The target is a plasmid stabilization protein from the Parcubacteria group.

Target sequence: MNVQYREKALAQLLKLSLTERKRILDKIDFFAEQEQPLDFAKRLTGHESYRFRIGNYRAIFDIEEGEIVVLLVVKREGAYRNL

Starting antibody Fv, with heavy chain (HC) and light chain (LC) each numbered sequentially: VH: QVQLVQSGAEVKKPGSSVKVSCKASGYKFTSNPNHWVRQAPGQGLEWIGYIRSKFLLYEYNQKFKDKATITADESTNTAYMELSSLRSEDTAVYYCARLRNRRSYWGQGTLVTVSS VL: DIQMTQSPSTLSASVGDRVTITCSASSSSERYHWYQQKPGKAPKLLIYTKQPESSGVPARFSGSGSGTEFTLTISSLQPDDFATYYCHQRTFFPLTFGQGTKVEVK

All structures and changes in binding described here come from calculation rather than experiment.

## Mutant 1: HC 56, 57 and 98

The HC mutations are L to R at position 56, L to K at 57 and R to T at 98. In CDR-H2, L56 rests on target L14, and L57 on target L18, R21 and K22; R98 has no stable partner. Predicted affinity decreases sharply, and no reliable complex emerges. Positive charges probably suit this nonpolar and basic helical surface poorly. The starting design remains the template for further mutations.

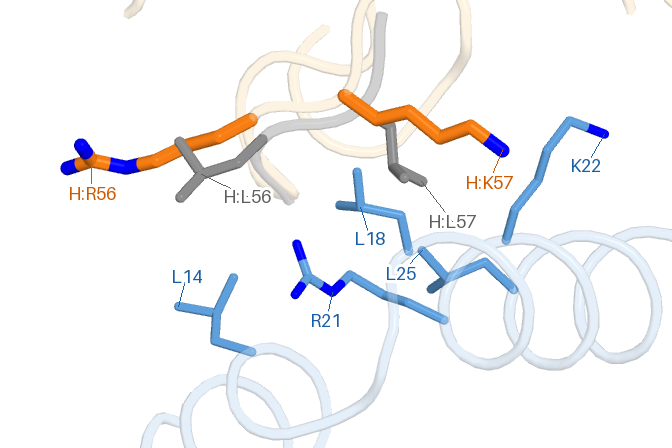
HC L to R at 56 and L to K at 57 are overlaid on the template pose near target L14, L18, R21 and K22, with old side chains gray, new ones orange and the target blue. Throughout, dashed lines are the polar contacts of just the one model drawn; the text counts only contacts that most of the models share.

## Mutant 2: HC 31

S changes to Q at HC position 31, a CDR-H1 site with no lasting target contact. The modelled interaction gets much stronger. Q31 lies against target Y5 and hydrogen-bonds to its backbone, apparently reaching a strand that serine cannot. HC K28 gains target Q4 and HC R102 pairs with target E35, although HC L57 leaves target L18 and R21. This mutant becomes the template.

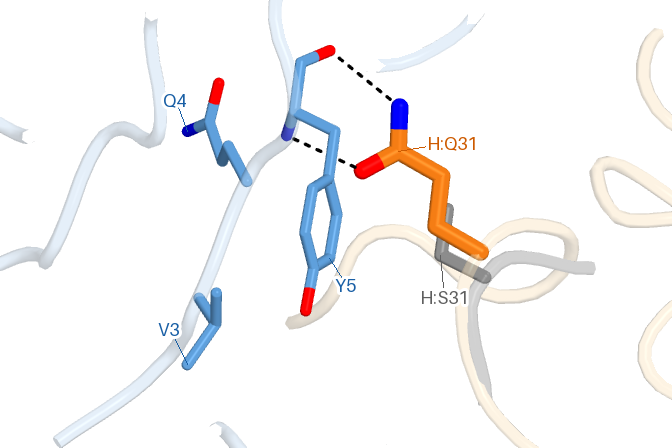
HC S to Q at 31 is shown beside target V3, Q4 and Y5.

## Mutant 3: HC 57 and LC 31

L becomes I at HC position 57, which contacts target K22, and R becomes V at LC position 31, which grazes target F30. The predicted effect is positive. I57 stays on K22, while V31 has no regular partner. A new salt bridge from HC E59 to target K22 may explain the gain, though neither mutation can be credited alone. Both are carried forward.

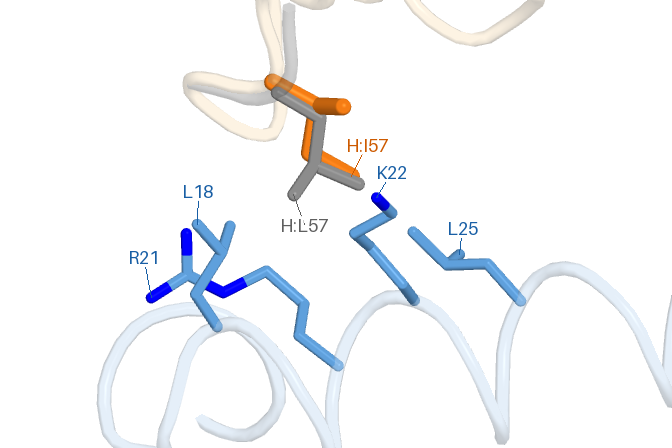
HC L to I at 57 appears with target L18, R21, K22 and L25.

## Mutant 4: HC 52 and 55

The HC receives R to I at position 52 and F to E at 55. In CDR-H2, R52 lies on target L25 and forms a salt bridge with target D29. F55 nestles among target Y5, L10, L13 and L25, with a backbone hydrogen bond to R21. The calculation strongly disfavors the pair and finds no dependable binding geometry. Losing a salt bridge and placing a carboxylate in a hydrophobic patch are both plausible causes.

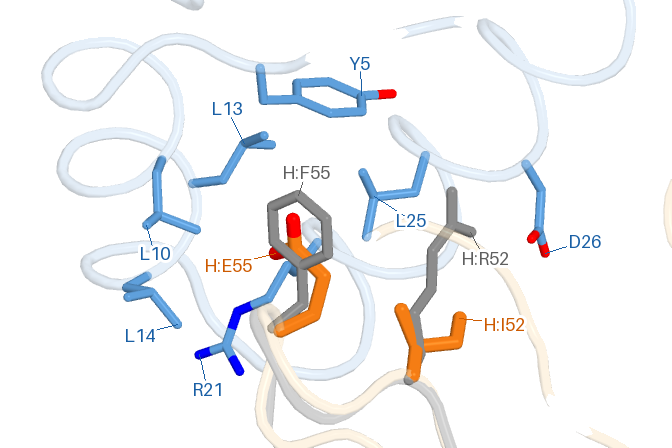
HC R to I at 52 and F to E at 55 are superimposed on the template pose near target Y5, L10, L13 and L25.

## Mutant 5: HC 52 and 100

Here R changes to N at HC position 52, the partner of target L25 and D29, and R to K at HC 100. In CDR-H3, R100 forms a salt bridge with target E33 and hydrogen-bonds to the target M1 backbone. The mutations are predicted to impair binding severely. N52 only brushes L25, and K100 only brushes E33. Both salt bridges vanish, although their costs may be unequal.

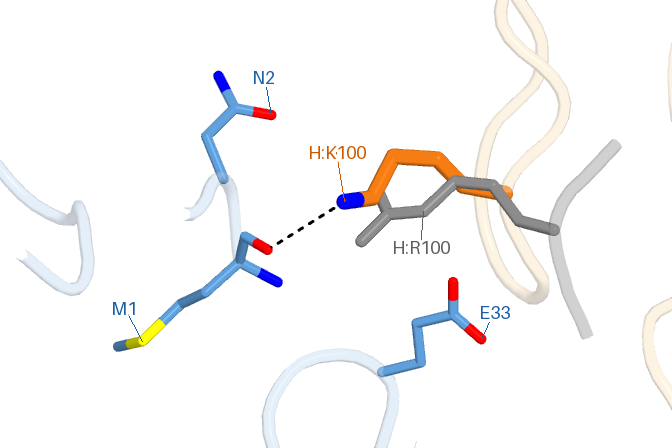
HC R to K at 100 is drawn with target M1, N2 and E33.

## Mutant 6: HC 31 and 54

Q becomes K at HC position 31, which holds target Y5, and K becomes Y at HC 54, which touches target L10. The modelled interaction gets much weaker. Both new side chains lie on L10, and the Y5 backbone bond disappears. HC K28, F55 and L56 lose target Q4, Y5 and L14 respectively, suggesting that the neighboring interface loosens.

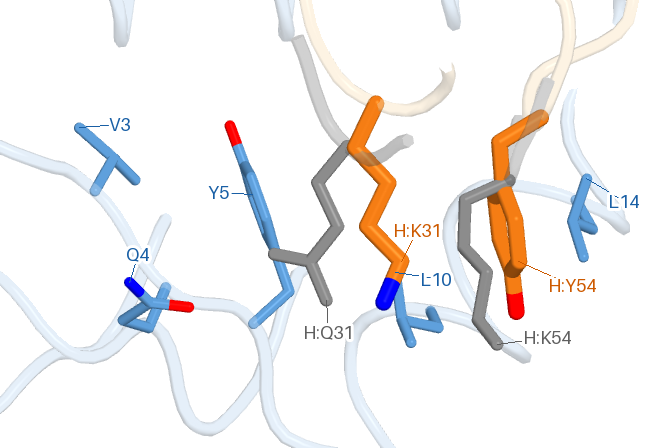
HC Q to K at 31 and K to Y at 54 are shown near target Q4, Y5, L10 and L14.

## Mutant 7: HC 31 and 52

This mutant combines Q to Y at HC position 31 with R to N at HC 52. The template residues bond to the target Y5 backbone and target D29 respectively. Predicted affinity decreases greatly. Y31 touches Y5 without the hydrogen bond, and N52 scarcely reaches target L25. HC R100 picks up D29, but this seemingly cannot offset the lost polar interactions.

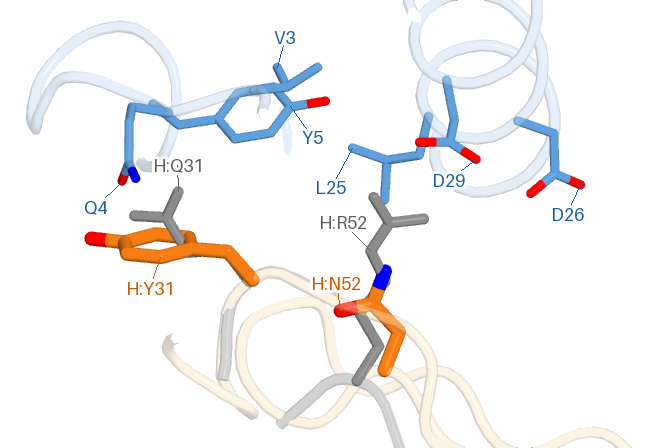
HC Q to Y at 31 and R to N at 52 appear with target Y5, L25 and D29.

## Mutant 8: HC 56, 59 and 101

The HC mutations are L to P at position 56, E to D at 59 and N to R at 101. L56 contacts target L14, E59 pairs with target K22, and N101 hydrogen-bonds to target E33. The predicted effect is strongly negative. R101 gains a salt bridge to E33, but P56 leaves L14 and the shorter D59 misses K22. These CDR-H2 losses, perhaps with distortion by proline, probably outweigh the gain.

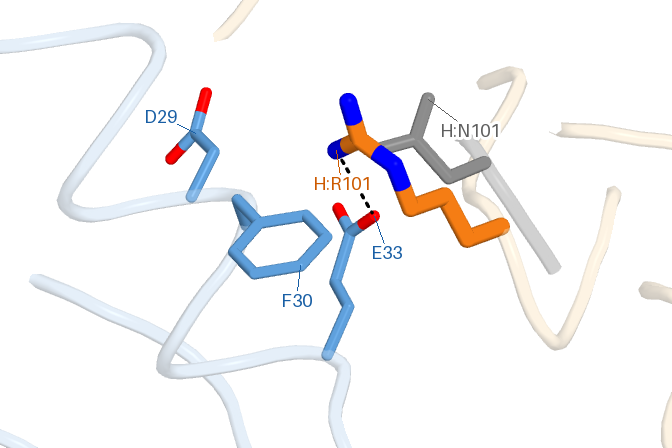
HC N to R at 101 is shown beside target D29, F30 and E33.

## Mutant 9: HC 52 and 55

R changes to M at HC position 52, the partner of target D29, and F to T at HC 55, in the target's hydrophobic patch. The mutant is heavily disfavored by the calculation. M52 keeps contact with target L25 but cannot form a salt bridge. T55 retains L25 and the backbone bond to target R21, yet seems too small to cover Y5, L10 and L13.

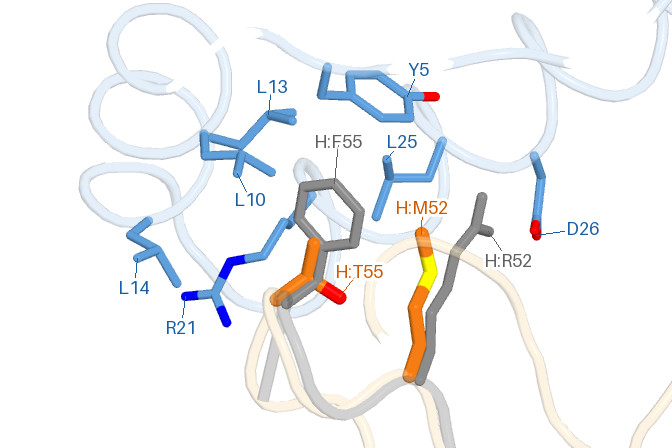
HC R to M at 52 and F to T at 55 are drawn with target Y5, L10, L13, R21 and L25.

## Mutant 10: HC 28 and 100

K becomes D at HC position 28, which rests on target Q4, and R becomes S at HC 100, which engages target M1 and E33. Predicted affinity is essentially unchanged, and the template stays. D28 makes no persistent contact, while S100 hydrogen-bonds to E33 and HC R102 replaces HC N101 on that glutamate. The R100 salt bridge thus looks dispensable, pointing to position 52 as the main liability in mutant 5.

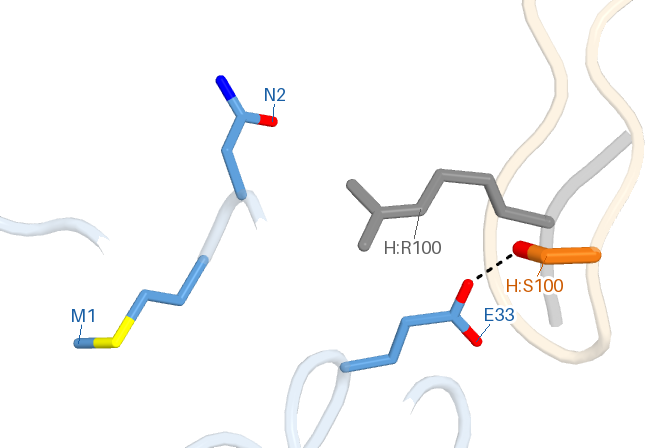
HC R to S at 100 appears near target M1, N2 and E33.

## Mutant 11: HC 52

The sole mutation is R to I at HC position 52, where arginine spans target L25 and D29. The modelled interaction gets far weaker. I52 holds neither residue, and a new bridge from HC R100 to D29 does not compensate. This isolates the value of R52, which probably comes from a long aliphatic stem on the leucine and a charged tip at the aspartate.

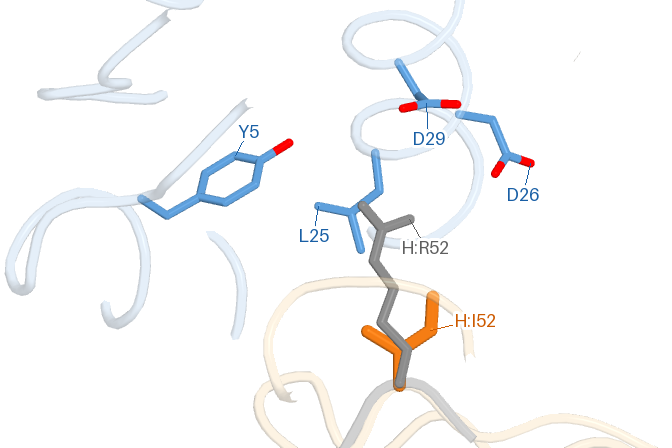
HC R to I at 52 is shown with target Y5, L25, D26 and D29.

## Mutant 12: HC 27 and 52

Y changes to R at HC position 27, which skims target N2, and R to S at HC 52, the contact for target L25 and D29. Predicted affinity decreases steeply, with no credible complex to inspect. Losing R52 could be explanation enough, leaving the effect of R27 unknown.

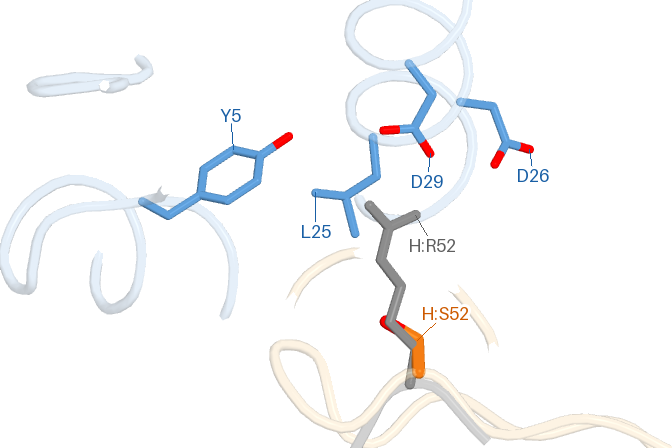
HC R to S at 52 is placed on the template pose beside target L25, D26 and D29.

## Mutant 13: HC 33, 58 and 100

The HC takes P to K at position 33, Y to L at 58 and R to F at 100. P33 and Y58 lack stable target contacts, whereas R100 binds target M1 and E33. The combination is predicted to improve binding. K33 forms a salt bridge with target D26, F100 lies across target D29, A32 and E33, and L58 remains unengaged. LC R90 now pairs with E33, and LC Y48 bonds to its backbone. Charge pairing and ring packing may both help on this acidic helix. All these mutations enter the template.

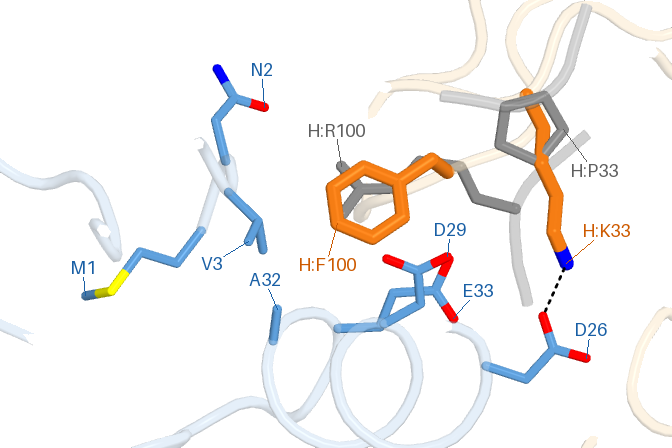
HC P to K at 33 and R to F at 100 are drawn with target D26, D29, A32 and E33.

## Mutant 14: HC 50 and 102, LC 48

The mutations are Y to F at HC position 50, R to G at HC 102 and Y to I at LC 48. Y50 grazes target D26, R102 touches target E35, and framework Y48 hydrogen-bonds to the target E33 backbone. The predicted effect is negative. None of the replacements holds the target steadily, so the likely cost is a looser grip around the end of the helix.

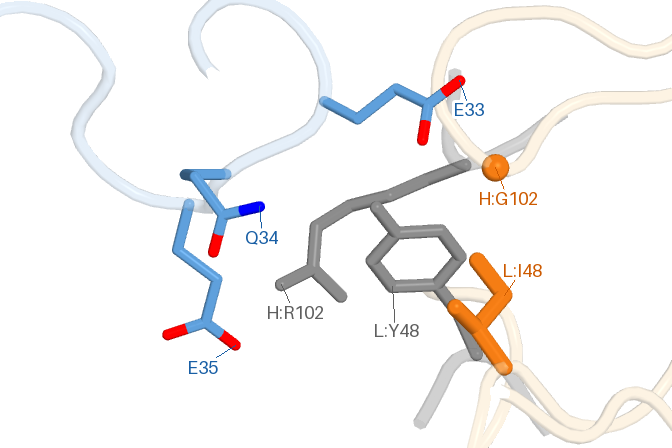
LC Y to I at 48 and HC R to G at 102 appear near target E33, Q34 and E35.

## Mutant 15: HC 31

Q becomes Y at HC position 31, where glutamine contacts target Y5 and bonds to its backbone. The modelled interaction gets weaker. Y31 still lies against Y5, but the hydrogen bond is gone, as are HC contacts with target N2, Q4 and A32. An aromatic ring apparently cannot substitute for the amide at this strand.

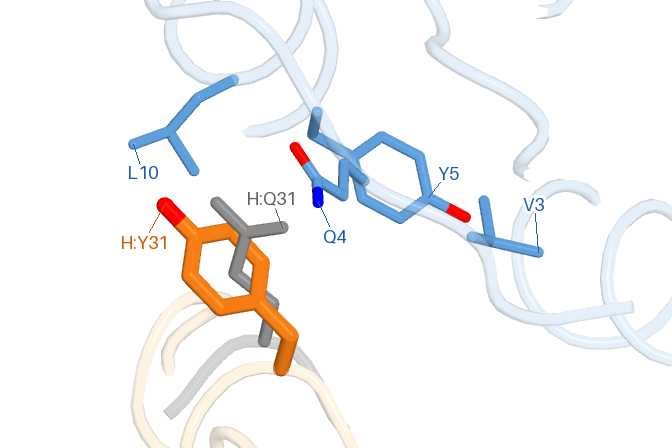
HC Q to Y at 31 is shown beside target V3, Q4, Y5 and L10.

## What the target asks of a binder

Mutant 13 is the best design, with predicted affinity far above the start. It carries HC Q31, K33, I57, L58 and F100, together with LC V31.

Final sequence: VH: QVQLVQSGAEVKKPGSSVKVSCKASGYKFTQNKNHWVRQAPGQGLEWIGYIRSKFLILEYNQKFKDKATITADESTNTAYMELSSLRSEDTAVYYCARLFNRRSYWGQGTLVTVSS VL: DIQMTQSPSTLSASVGDRVTITCSASSSSEVYHWYQQKPGKAPKLLIYTKQPESSGVPARFSGSGSGTEFTLTISSLQPDDFATYYCHQRTFFPLTFGQGTKVEVK

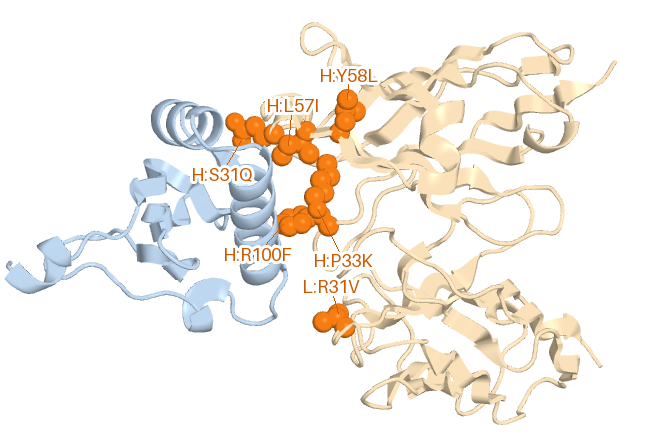
The final complex shows the target in pale blue, the binder in pale orange and the mutated side chains as orange spheres.

The predictions most clearly favor arginine at HC 52, spanning target L25 and D29, and glutamine at HC 31, bonding to the target Y5 backbone. Single mutations support both.

Evidence from combined mutations favors large hydrophobic residues at HC 55 and 56 against target Y5, L10, L13, L14 and L25. It also supports complementary charges, with HC K33 at target D26 and HC E59 at target K22. HC 100 accepts a small polar or an aromatic residue, and the best model has LC Y48 and R90 holding target E33.

The calculations argue against replacing HC R52 or Q31, putting charged or small residues on the hydrophobic patch, and stripping contacts from target E33 and E35. A salt bridge gained elsewhere should not be expected to repay the loss of a central contact.